# Mutating a minibinder against a DUF4920 domain-containing protein

The target is a DUF4920 domain-containing protein from Marinihelvus fidelis.

Target sequence: MGDVTRLSAPVESTAEYEVFGDAMTDKAPGLSVSEAVASLGDNGPESVRVTTTINKVCQKKGCFFIAQEGDTVVRVTFHDYAFFIPTDTAGKPVTLVGELVRTPISQAQADHYADDLGEAPEPIAGAFEYAIEASSVLIQR

Starting binder sequence: GPAEDDFSDEELEFFFTPQFVFSLHRWRRRRAAGERPTAEDLIEAALAAARKILSERELREFREFLEERVREYGLPEEPQ

Backbone model:
Amino acid sequence: MGDVTRLSAPVESTAEYEVFGDAMTDKAPGLSVSEAVASLGDNGPESVRVTTTINKVCQKKGCFFIAQEGDTVVRVTFHDYAFFIPTDTAGKPVTLVGELVRTPISQAQADHYADDLGEAPEPIAGAFEYAIEASSVLIQR
Amino acid sequence: GPAEDDFSDEELEFFFTPQFVFSLHRWRRRRAAGERPTAEDLIEAALAAARKILSERELREFREFLEERVREYGLPEEPQ
């Protein structure tokens, strides 16, 4: 029996699931991570409902988790750090409501002085990072 | 102790960029609503939220990161 940290109480708890953060009255499944990122127009933010599996949870406080579908990795943090999830939730199905962004890795660095500086290592153009700031999270037991 | 409980550098990288991006979006919405926030307003709001999970050392690193980002984006230092 390992240590489990549960800093937040669920706002709803049943034998099948726990809800953290804002109440989730509509519990329908959302898009997969792959579907959500494919539907993102520009870099966002875009409101999303996503259903996926928790891959890795911050063991310190449960203050973020990682979801991965194929080569797509999404970092999920919680709005205003208003709630945390249990640290023993890796492998569990999750449905979240929040906002999704795509972040180009080096665009801001490249834009200002590229012409004059003749720089050291090239920015990694075209690579992206995906993040969700969730306001409500439903975790299956 | 607290220093042993700090996030790793890799974990901080998972936070810093998306936190700036979401803070920038909130900052831009304030301007669209008629407010005149400064670069420091963005930084202070982001730090206030992050105090719930970051140590004092990590907050200093986050502030430095945010200062560089607002400078790169040319955000105003005074209300305008």

Each effect described here reflects how a structure prediction model rates the interface, so structures and outcomes alike are computed, not measured.

## Helices 1 and 2 and the neighbouring loops

D5I+V21I+F22L underperforms the starting binder, the initial reference, by a wide margin in silico. In the reference, binder loop residue D5 makes a backbone hydrogen bond to target K60. On helix 1, V21 rests on target V101, and F22 spreads over target E99, V101, A131, I132 and E133. The mutant cannot be placed reliably, and the three mutations' effects cannot be separated.

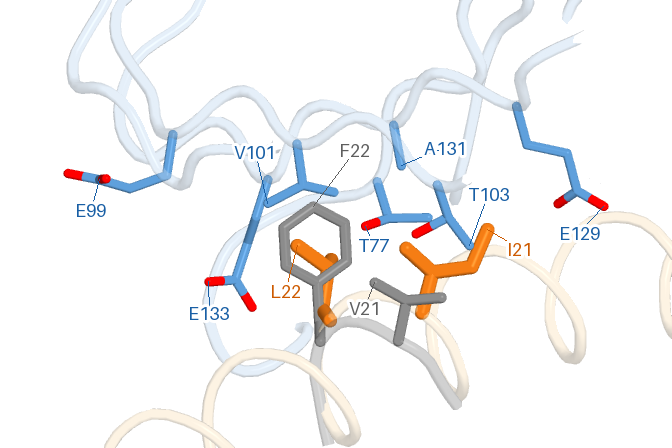
F22L and V21I near target E99, V101, A131 and E133, with old side chains in gray, new ones in orange and target residues in blue. Throughout, dashed lines are the polar contacts of just the one model drawn; the description keeps to bonds found in a majority of the models.

R26S+A49V+K52M also falls far below the reference. Binder R26 forms a salt bridge with target E133, K52 forms one with target D80, and both A49 and K52 lie against target Y81. Serine and methionine cannot keep those charge pairs, and valine adds bulk. Any of these might matter, but there is no dependable model of the new complex to tell.

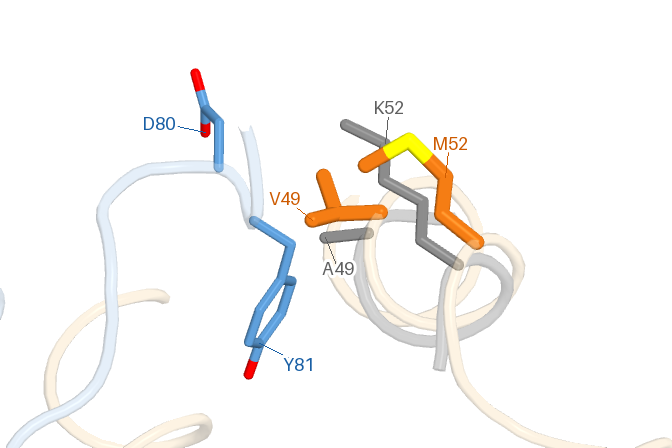
K52M and A49V beside target D80 and Y81.

## Helix 1 and the N-terminal loop

E11S performs on a par with the reference and is not kept. The binder's glutamate lies against target F64, whereas serine only grazes target H112. The binder shifts: its F7 leaves target K60 and C63, while its F14 gains target H112 and Y113. Gains and losses may roughly cancel.

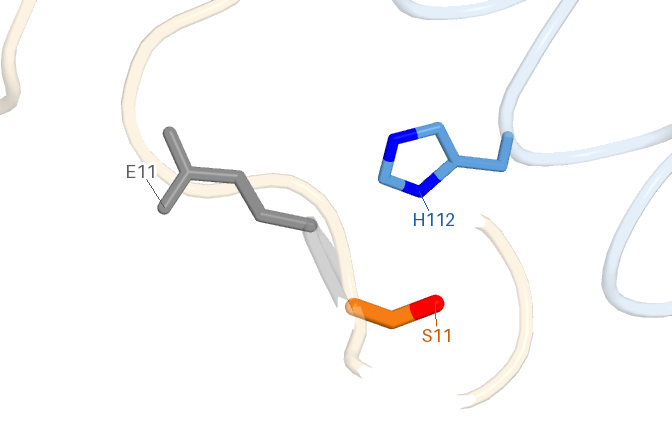
E11S near target H112, with the old binder overlaid on the new pose.

F15L strongly outperforms the reference in silico and replaces it. The phenylalanine on binder helix 1 contacts target F64 and T77, while leucine sits among target C63, F64 and Y81. A smaller, branched side chain probably fits this hydrophobic patch better. The gain comes despite losses elsewhere, including the hydrogen bond from binder Q19 to target T77.

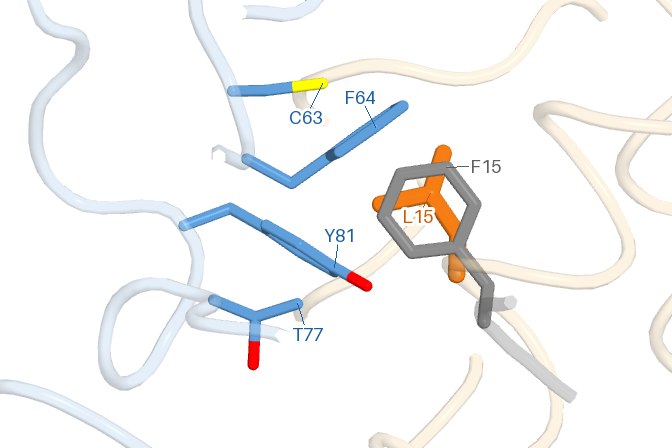
F15L among target C63, F64, T77 and Y81.

Added to this new reference, F22L underperforms severely. The binder's aromatic ring covers target E99, V101 and the strand from A131 to E133, and the leucine version finds no reliable placement. In this background, the design appears to depend on that broad coverage.

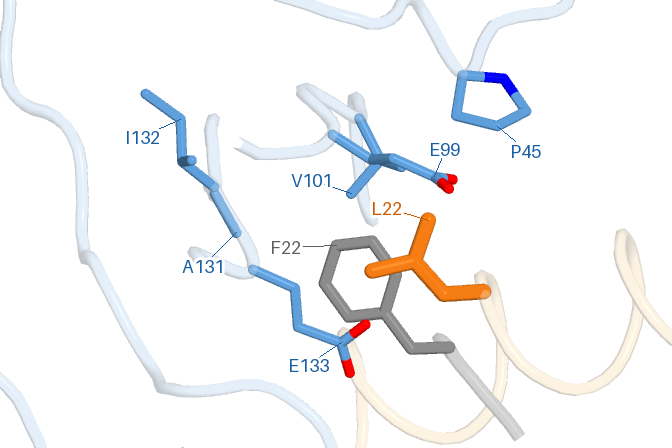
F22L with target P45, E99, V101, A131, I132 and E133.

E4Q makes no appreciable difference, so the reference stands. Glutamate and glutamine alike only brush target K60 from the binder's N-terminal loop, which suggests that the charge here contributes little.

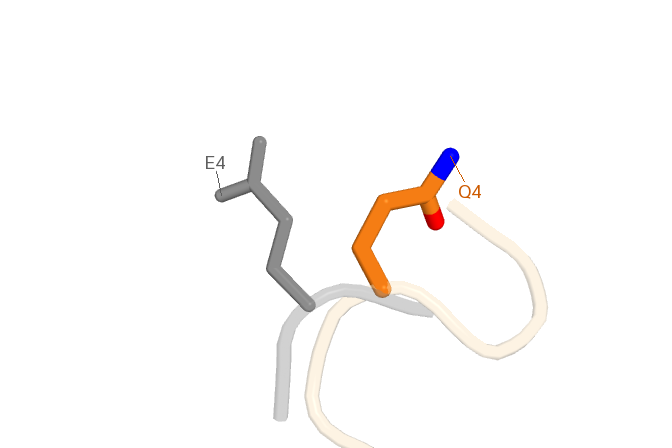
E4Q on the binder, with no target residue near enough to draw.

E10D+F14H+F22L outperforms the reference in silico, and all three mutations are carried forward alongside F15L. Binder position 10 has no lasting target contact with either acid. H14 keeps the phenylalanine's packing against target F64 and I66 and hydrogen bonds to target R75, so a polar ring may suit this partly hydrophobic, partly charged site. Binder E11 also gains hydrogen bonds to the backbone of target Q59 and K60.

Binder L22 retains only target E133 from the ring's footprint. Since F22L alone is so damaging, one or both companion mutations seem to change what position 22 needs. The contacts point to F14H, but no design isolates it.

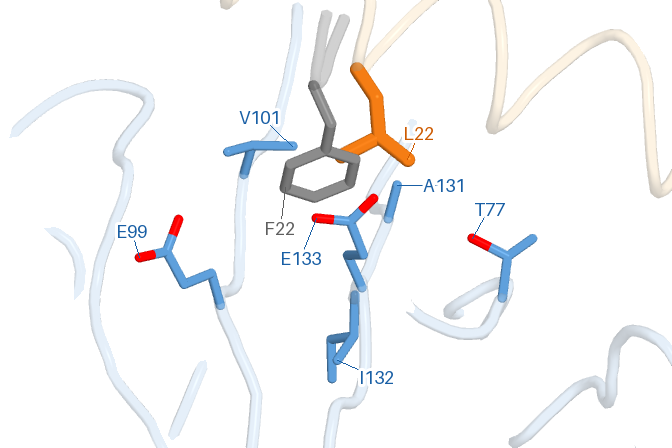
F22L facing target E99, V101, A131, I132 and E133.

## The residues around target R75 and Y81

With K52P, the design drops far below the updated reference. Binder K52 hydrogen bonds to the backbone of target D80, while proline makes no lasting contact. Neighbouring I53 also loses its backbone hydrogen bond to target K61. Proline restricts the backbone and lacks an amide hydrogen, so it may distort this binder loop.

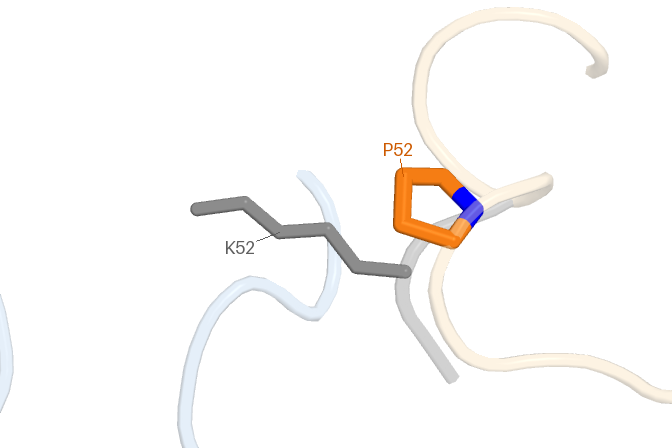
K52P with the old binder overlaid on the new pose and no target residue within drawing range.

H14W+L15Y+A49V underperforms heavily in silico. In the reference, binder H14 and L15 share target F64, and A49 just reaches target Y81. All three replacements are larger, so crowding is plausible, as is loss of the histidine's hydrogen bond to target R75. No trustworthy complex emerges to confirm either explanation.

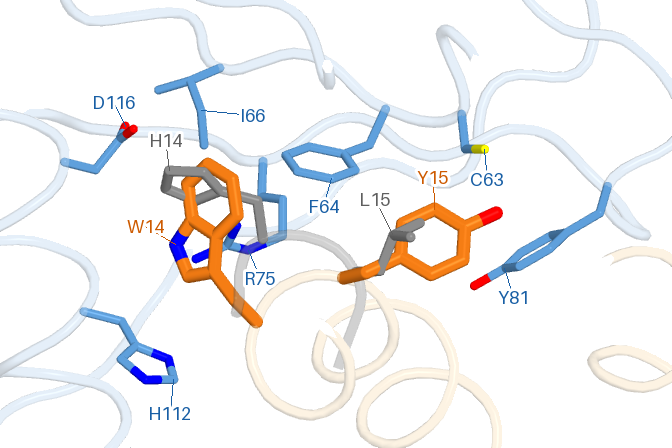
H14W and L15Y around target C63, F64, I66, R75 and Y81.

P18A outperforms the reference and takes its place. Proline on binder helix 1 touches target R75 and T77, and alanine keeps only R75. Nearby packing rearranges: binder H14 gains target R75, L24 gains target T103, and L15 trades target C63 for Y81, although hydrogen bonds to target K60 and K61 are lost. Alanine favors helical structure and may let the helix settle better along the target.

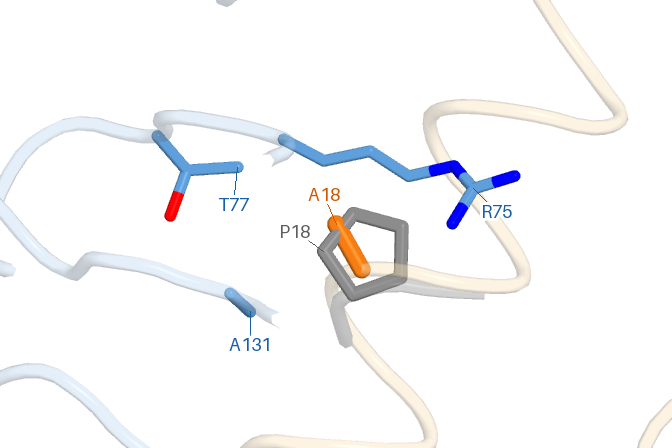
P18A next to target R75, T77 and A131.

A49E comes out level with the reference and is not adopted. The alanine on binder helix 2 hardly reaches target Y81, while glutamate puts a negative charge near target D80. A new salt bridge from binder K52 to the same aspartate may help offset the repulsion.

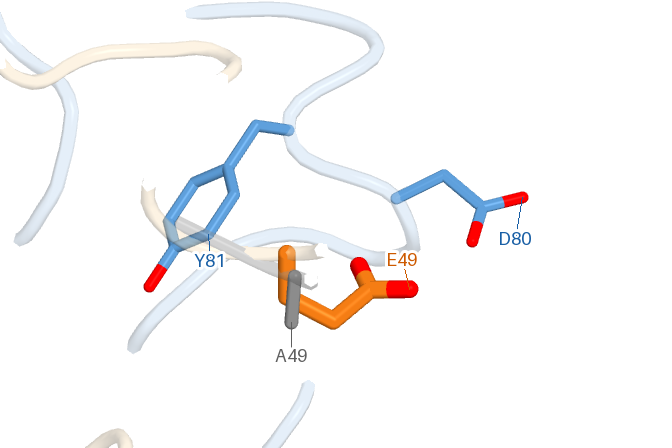
A49E alongside target D80 and Y81.

For F7D+I53L+E72F, the computed result is a large decline. Binder F7 lies across target C58, K60, K61 and C63, I53 nestles against target K61, C63, Y81 and F84, and E72 on helix 3 touches target A108. Swapping a well-packed ring for a small charged group is a likely cost, but the mutant's placement is uncertain and any of the three could be responsible.

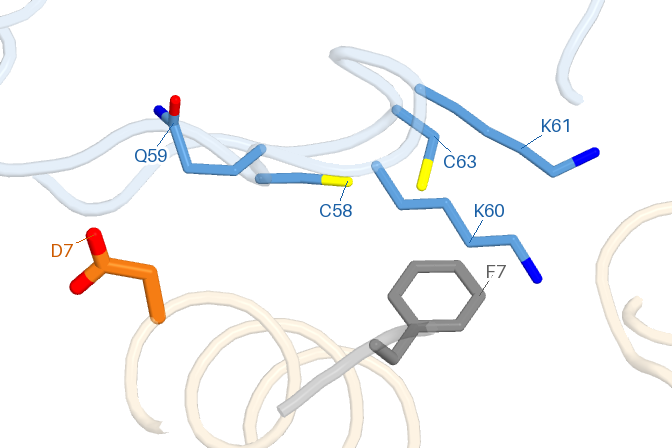
F7D, overlaid on the earlier pose, with target C58, Q59, K60, K61 and C63.

## The rim of the interface

R29L neither outperforms nor underperforms the reference, and arginine stays. R29, on binder helix 1, leans on target P45, which leucine only skims. Weakening this contact seems to cost little.

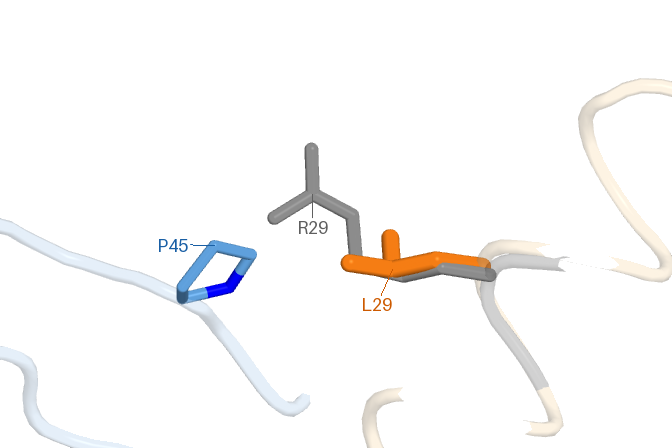
R29L beside target P45.

R29Q likewise ties with the reference and is set aside. Glutamine also makes only glancing contact with target P45. With charged, hydrophobic and neutral polar residues faring alike, binder position 29 looks permissive.

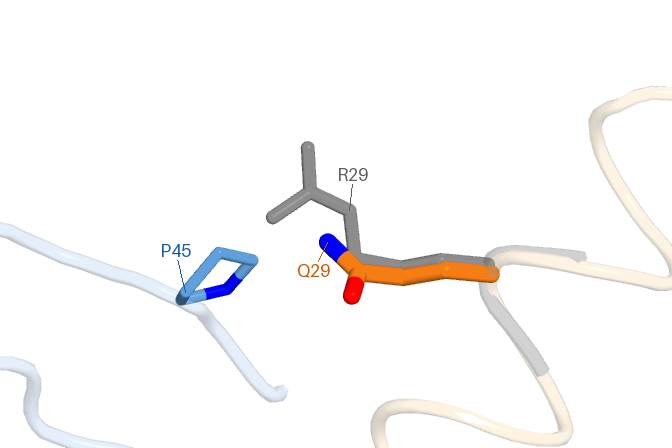
R29Q near target P45.

F7Y+E11Q+L22Y underperforms in silico. Binder Y7 loses the contact with target K61, and Q11 loses target C58 while keeping the hydrogen bond to the backbone of target Q59. Y22 covers more than leucine does, adding target V101 and I132 and hydrogen bonds that include one to the backbone of target E99. The losses at binder positions 7 and 11 may outweigh this, but the contacts do not clearly explain the result.

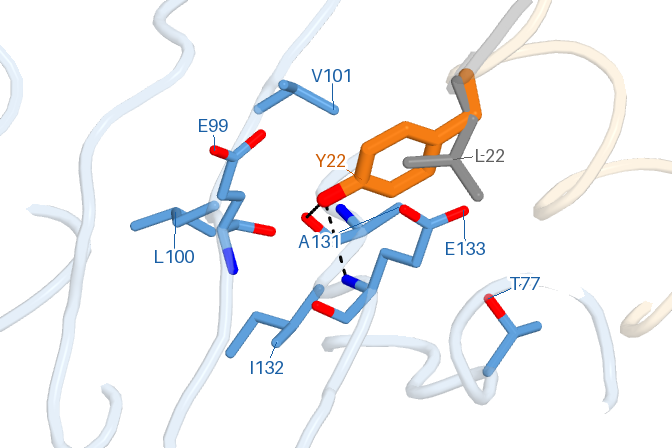
L22Y among target E99, V101, A131, I132 and E133.

K52S leaves performance essentially unchanged and is not retained. Binder K52 here rests against target Y81 and hydrogen bonds to its backbone, whereas serine scarcely meets target D80 and Y81. The lysine side chain thus seems dispensable in this background, which supports a backbone explanation for K52P.

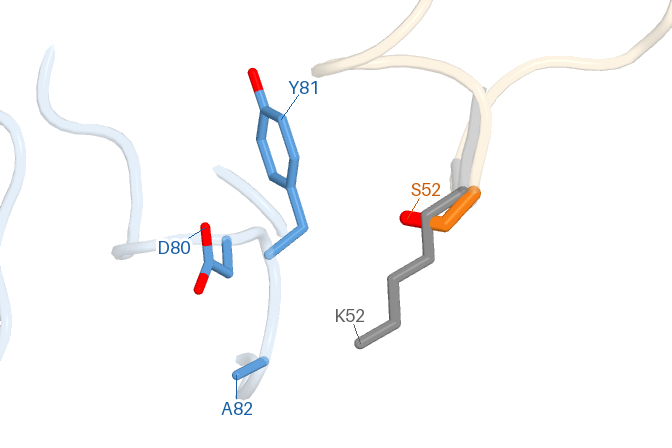
K52S with target D80, Y81 and A82.

## The whole interface

The best design carries E10D+F14H+F15L+P18A+F22L. It far outperforms the starting binder in silico, and its interface is predicted with confidence.

Final binder sequence: GPAEDDFSDDELEHLFTAQFVLSLHRWRRRRAAGERPTAEDLIEAALAAARKILSERELREFREFLEERVREYGLPEEPQ

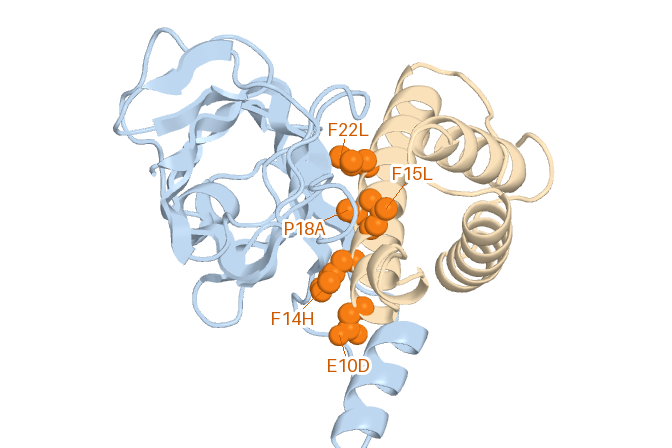
The final complex, with the target in pale blue, the binder in pale orange and side chains that differ from the start as orange spheres.

The predictions favor a binder that lays helix 1 across the target's strands and onto the hydrophobic patch around target F64 and Y81. The clearest preferences, each shown by a single mutation, are leucine over phenylalanine at binder position 15 and alanine over proline at 18. Histidine at 14, packing and hydrogen bonding beside target R75, is favored as part of a combination. Position 22 holds a hydrophobic side chain against target A131 and E133, but leucine does well there only in designs that also carry E10D+F14H.

In the final model, hydrophobic binder residues F7 and I53 cover the target loop around K61 and C63, while binder R26 and E58 form salt bridges with target E133 and K60, respectively. These look worth preserving, though none is tested alone. Binder positions 4, 11, 29 and 49 tolerate the single mutations tried, and 52 accepts serine.

The predictions disfavor proline at binder position 52. They also disfavor the combinations that enlarge positions 14 and 15, replace F7, or remove the charges of R26 and K52 together, although no single mutation in those groups can take the blame.